The surface this binder covered was a mostly helical face of a DUF1844 domain-containing protein from Deferribacter, where phenylalanine, leucine, isoleucine and methionine side chains lay among polar and charged ones. The binder, a 65-residue miniprotein, set two helices against it.

The target sequence, possibly one domain of the protein: MDEKSYFETLFFSLVTTFETNALIAMGKISNPVTGKLEKDLDAAKMNIDILRMIKDRTKNNLSEKEEKHLTAAITNLELNYVEELKLNGKS

The starting binder: MSDSEDSASRRRLLEIFRGIADDLQRSLDEYERDYADHGSSGKAVIAPMRPALRKLRAFIRLLEA

This is the structural model for those sequences.
Amino acid sequence: MDEKSYFETLFFSLVTTFETNALIAMGKISNPVTGKLEKDLDAAKMNIDILRMIKDRTKNNLSEKEEKHLTAAITNLELNYVEELKLNGKS
Amino acid sequence: MSDSEDSASRRRLLEIFRGIADDLQRSLDEYERDYADHGSSGKAVIAPMRPALRKLRAFIRLLEA
Repeated sequence: MDEKSYFETLFFSLVTTFETNALIAMGKISNPVTGKLEKDLDAAKMNIDILRMIKDRTKNNLSEKEEKHLTAAITNLELNYVEELKLNGKS
Repeated sequence: MSDSEDSASRRRLLEIFRGIADDLQRSLDEYERDYADHGSSGKAVIAPMRPALRKLRAFIRLLEA
């Protein structure tokens, strides 16, 4: 694996970590500690905001592939978050 | 030239990720110190962020190499 591909793989792994944390916090994936679907929308927001901060700070310093992946992840999480806000009193 | 441009881009990313790691570490330290004051929401934020920070630090070390 060349150096660029290795860094790219680690960057994707980092993004996936925060993305997974947000999905767990939105109850889309079971909490691996409890084994239950739990919701903590403040925690979800925190993880999404971290990804947005990463995107802002890395602007113009990522490959096109890395930037597209990060943008897609944030967009998907933000859509899920808005949906959860709408369902907060109903679910 | 392309190696030089890659090295400059890698150095910029390193500085950016160091800043991000410092901010995240500070936030985690604050949540850990004030854990009781944050209740269950604090636990949910802290627990998943530790593995994330470890991955970020590993990423930074690879950029440093």

Nothing was measured experimentally; all structures and binding effects were computed. Each mutant was built on and compared with the baseline, meaning the best design up to that point.

The first mutant, I20Q with P48T, was predicted to weaken binding greatly. Binder I20, in the first helix, had rested against target M53, I54 and R57, while binder P48, in the second, met target N21. The mutant could not be placed reliably. A polar amide probably suited the greasy site of I20 poorly, but the two changes were not separated.

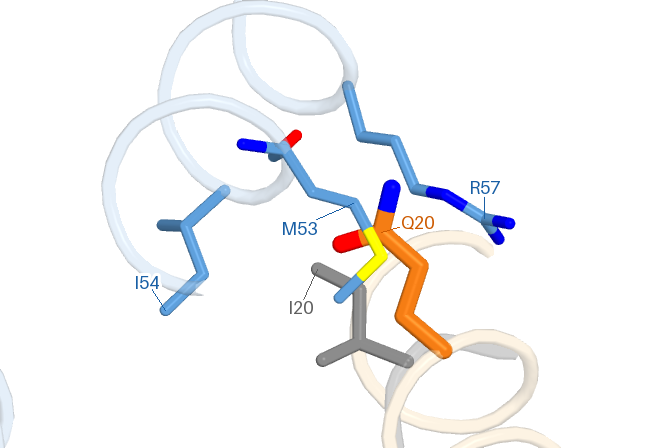
I20Q overlaid on the earlier pose near target M53, I54 and R57, with the old side chain gray, the new one orange and target residues blue. In every panel, a dashed line is a polar contact in that particular model; the description keeps to bonds found in a majority of the models.

F17Y with I20Y was strongly disfavored by the calculation. Binder F17 had lain against target F11 and T58, one helical turn from binder I20, and no dependable binding geometry remained. An added hydroxyl at 17 or a bulky ring at 20 may have disrupted this hydrophobic patch.

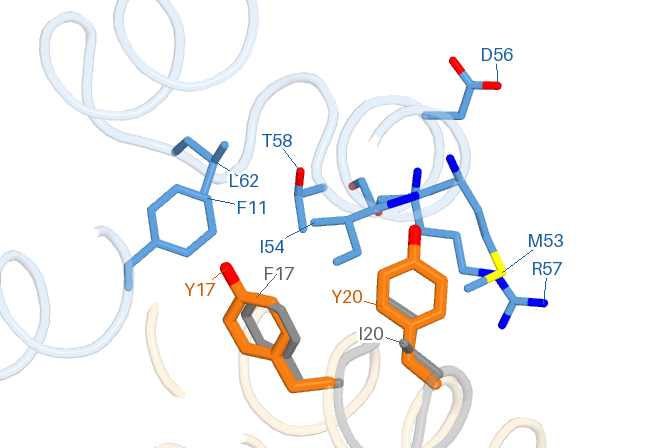
F17Y and I20Y overlaid on the earlier pose, with target F11, M53, I54, R57 and T58.

R12H with A52H left predicted binding about the same. Binder R12 had only grazed target N61, whereas H12 hydrogen-bonded to it. Binder A52 had touched target T17 and F18; H52 lay against target L14 and hydrogen-bonded to S13 and T17. The binder shifted and gained contacts elsewhere, but these brought no net advantage, and neither change was kept.

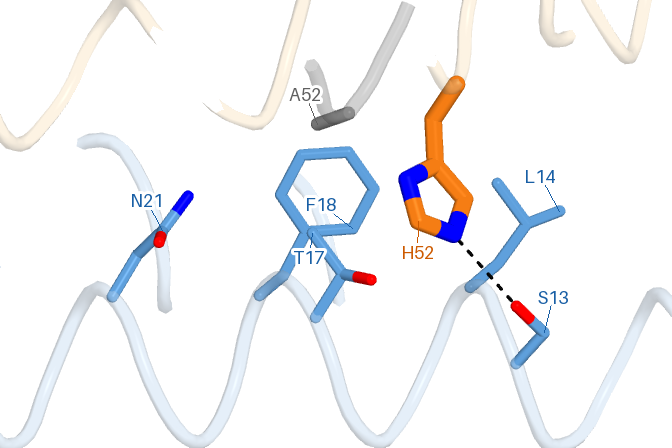
A52H beside target S13, L14, T17, F18 and N21.

The calculation was indifferent to D6S. Early in the first helix, a salt bridge to target K4 gave way to a hydrogen bond with target E3, plausibly an even trade. The starting design remained the baseline.

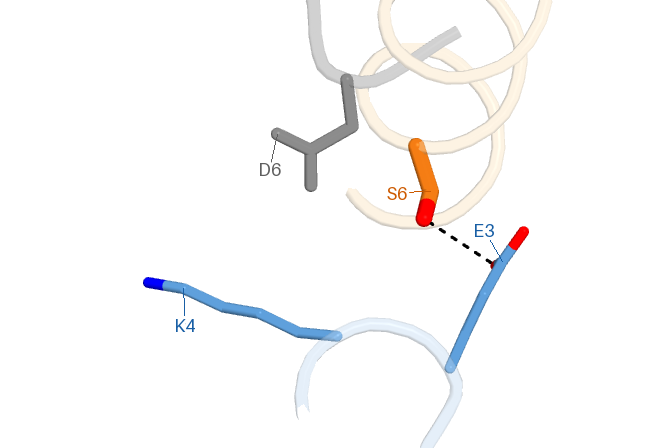
D6S with target E3 and K4.

The I16Q mutant was expected to be a weaker binder. The isoleucine had fitted against target R57, T58 and N61, and with glutamine the placement became uncertain. Polar residues such as arginine and threonine also present carbon surfaces, which may explain why a hydrophobic partner suited them better.

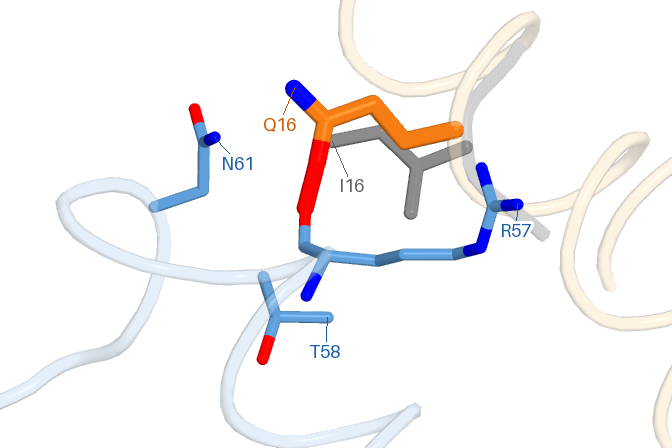
I16Q near target R57, T58 and N61.

S2N with P48T was predicted to improve binding and became the baseline. Binder position 2, in a loop, made no lasting contact either way, and T48 met target N21 as proline had. Elsewhere, binder R12 gained a hydrogen bond to target N61. Removing a proline may have relaxed the second helix, although neither change was tried alone. The result also suggested that I20Q had been the liability in the first mutant.

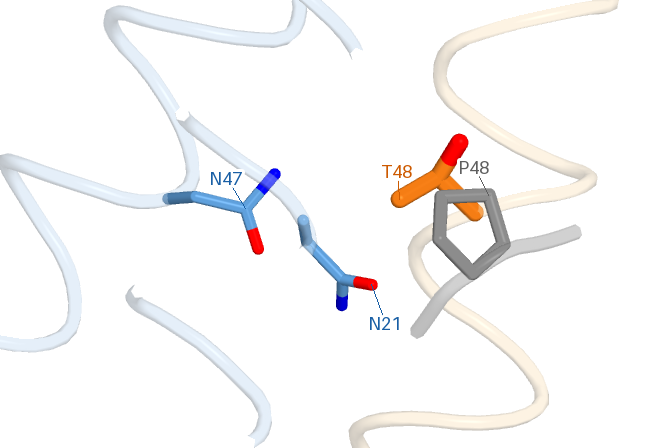
P48T with target N21 and N47.

L13V made little difference to predicted binding and was not retained. Leucine had reached target F7, T58 and N61, while the shorter valine kept only F7. Binder L56 picked up target L10, perhaps offsetting the loss.

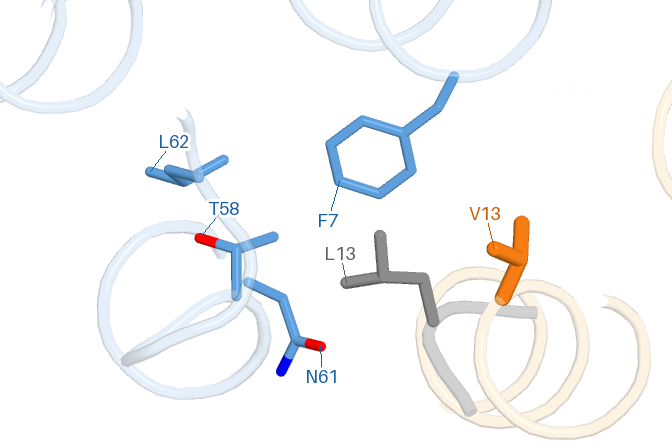
L13V among target F7, T58, N61 and L62.

With L56R, the design was less likely to bind, by the model. This second-helix leucine had only brushed target L14, yet the mutant had no trustworthy placement. A long, charged side chain was probably hard to accommodate beside such a nonpolar surface.

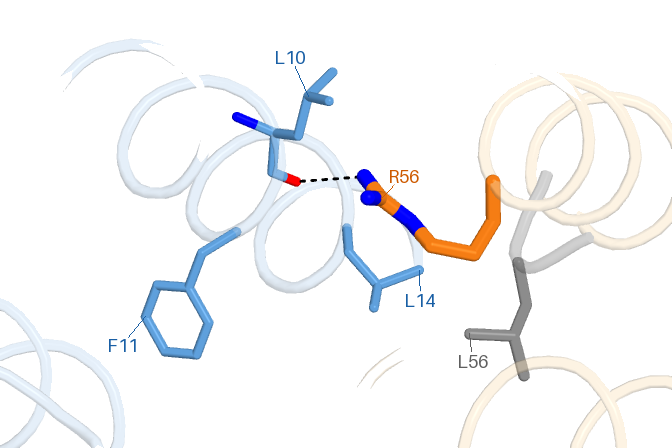
L56R facing target L10, F11 and L14.

S9N with I16E was predicted to impair binding. Binder S9 had made glancing contact with target N61, and binder I16 had leaned on target R57 and T58. Glutamate might seem a natural partner for that arginine, but no reliable complex emerged. As with I16Q, lost hydrophobic contact was a likely cause, though S9N may have contributed.

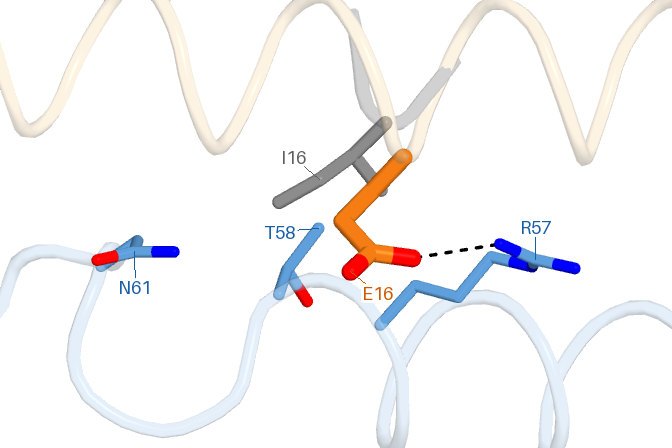
I16E near target R57, T58 and N61.

The calculation disfavored R12S with A52W. Binder S12 still hydrogen-bonded to target N61 but lost arginine's packing against it. At binder position 52, alanine had touched target F18, whereas tryptophan spread over target L10, S13, L14 and T17 and hydrogen-bonded to T17. The added contacts did not explain the outcome; either the ring's bulk or the shortening at 12 could have been responsible.

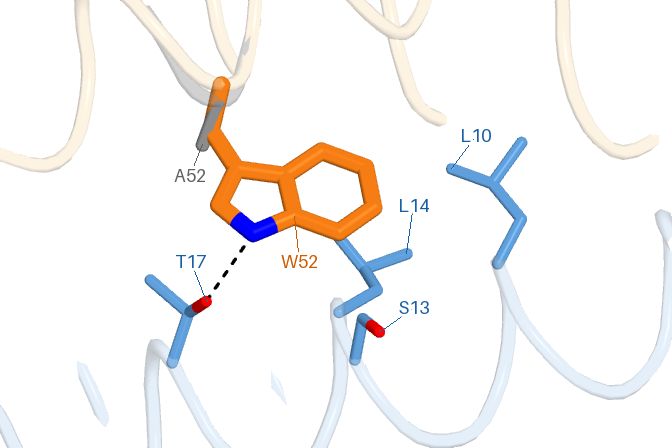
A52W with target L10, S13, L14 and T17, the old binder overlaid on the new pose.

Pairing R12Y with F59M was predicted to weaken binding. Tyrosine stayed against target N61 but gave up the hydrogen bond. Binder F59 had spanned target L10, F11 and L14, and methionine reached only L10. A flexible chain plausibly covered this patch less well than a flat ring, although both changes removed interactions.

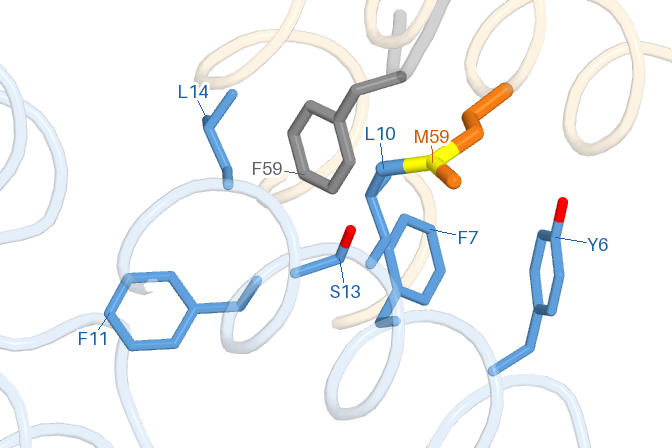
F59M among target F7, L10, F11 and L14.

D6P was favored by the calculation and joined the baseline. By this stage binder D6 had no persistent target contact, and proline only skimmed target E3, so contacts explained little. Proline can be tolerated near the start of a helix, and it may have usefully restricted the backbone there.

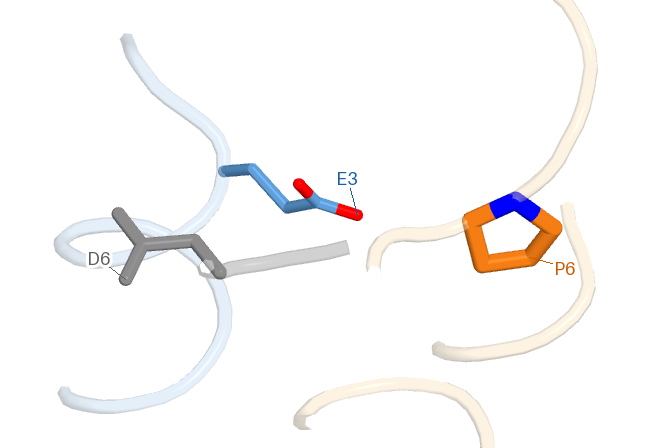
D6P beside target E3, the old binder overlaid on the new pose.

L63W was expected to give a weaker binder. Near the end of the second helix, leucine had contacted target F7 and L10, while tryptophan met Y6 and F7. Binder L56 gained contact with target L14, but packing was lost between binder R10 and target E3, and between binder T48 and target A43. The large ring may have disturbed how both helices sat.

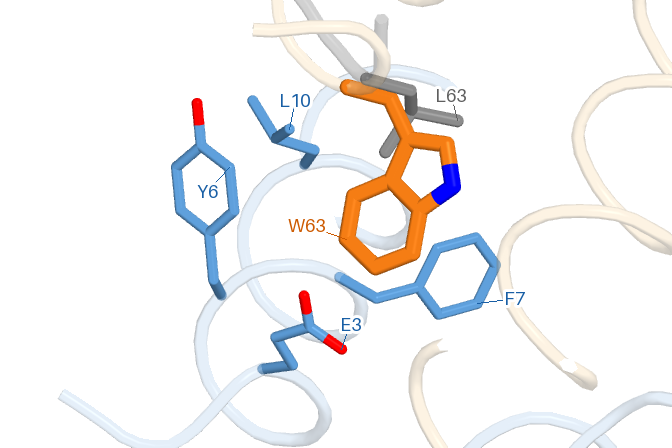
L63W with target E3, Y6, F7 and L10.

M1S with S9R was predicted to strengthen binding, and both changes were carried forward. Binder position 1 made no consistent contact before or after. Where binder S9 had scarcely reached target N61, R9 lay against target F7, hydrogen-bonded to the N61 backbone and formed a salt bridge with target E66. Arginine's long stem and charged tip suited this mixed site, making S9R the likelier contributor, though it was not isolated.

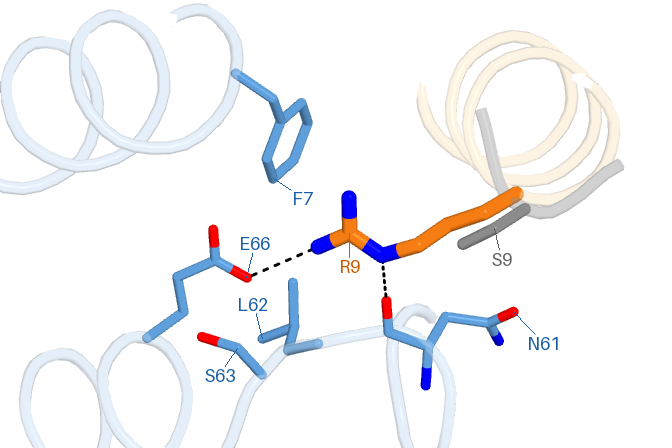
S9R with target F7, N61, L62, S63 and E66.

S4L with F59Y made the design far less likely to bind, by the model. Binder loop position 4 had no stable contact in either form. Binder Y59 kept target L10, F11 and L14 but lost F7, while binder T48 and M49 gained contacts with target N21 and I50, respectively. Burying a hydroxyl among nonpolar side chains may have been costly, but an effect of S4L could not be excluded.

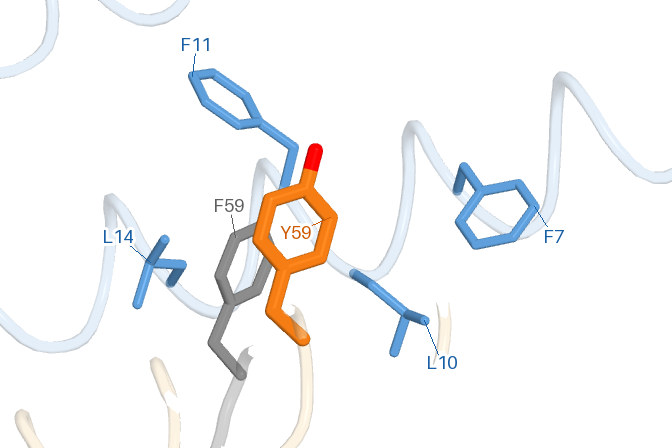
F59Y against target F7, L10, F11 and L14.

K55A was essentially neutral in the calculation and was not adopted. The second-helix lysine had rested on target T17, and alanine made only faint contact with target L14 and T17, suggesting that the long side chain contributed little.

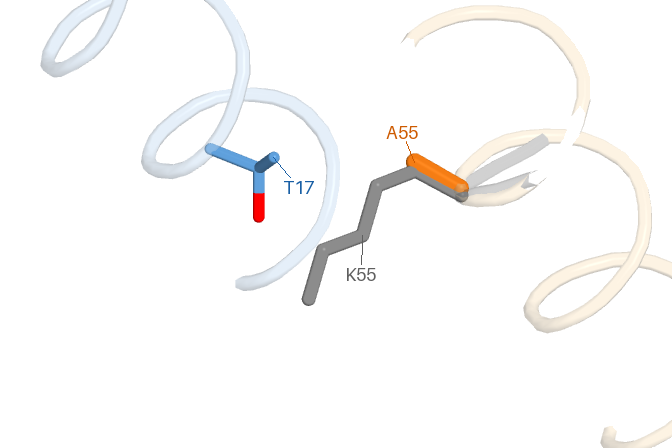
K55A beside target T17.

The best design overall carried M1S, S2N, D6P, S9R and P48T. It had a confidently modelled interface and was expected to be a much stronger binder than the starting design.

Its sequence: SNDSEPSARRRRLLEIFRGIADDLQRSLDEYERDYADHGSSGKAVIATMRPALRKLRAFIRLLEA

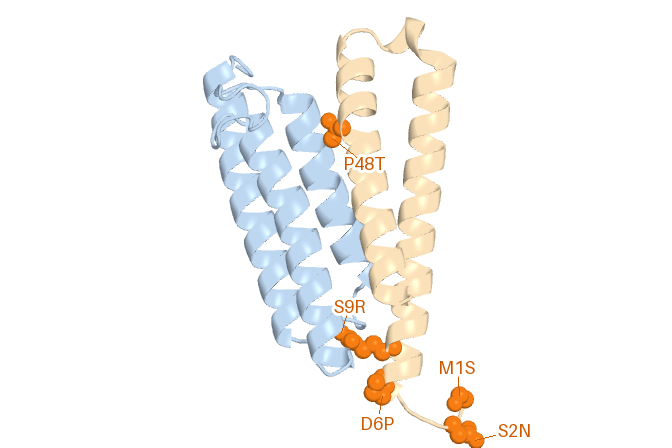
The final complex, with the target pale blue, the binder pale orange and side chains that differ from the start as orange spheres.

For this target, the predictions favored a hydrophobic center with matched charges around it. On the binder's first helix, that meant aliphatic side chains at I16 and I20, together covering target M53, I54, R57 and T58, and a nonpolar ring at F17 against target F7, F11, L14, I54 and T58. On the second, it meant phenylalanine at 59 over target F7, L10, F11 and L14, flanked by leucines at 56 and 63. Around these, binder R9, R10 and D23 paired with target E66, E3 and R57, respectively. The favored design also had proline at 6 and threonine at 48, while positions 13 and 55 tolerated smaller residues.

The calculation argued against polar or charged replacements at binder positions 16 and 56, and against tryptophan at 63. Less directly, because they came in paired changes, it also argued against glutamine or tyrosine at 20, tyrosine at 17 or 59, methionine at 59 and tryptophan at 52. Extra contacts alone were a poor guide to predicted binding, and the favored mutants all left the hydrophobic center intact.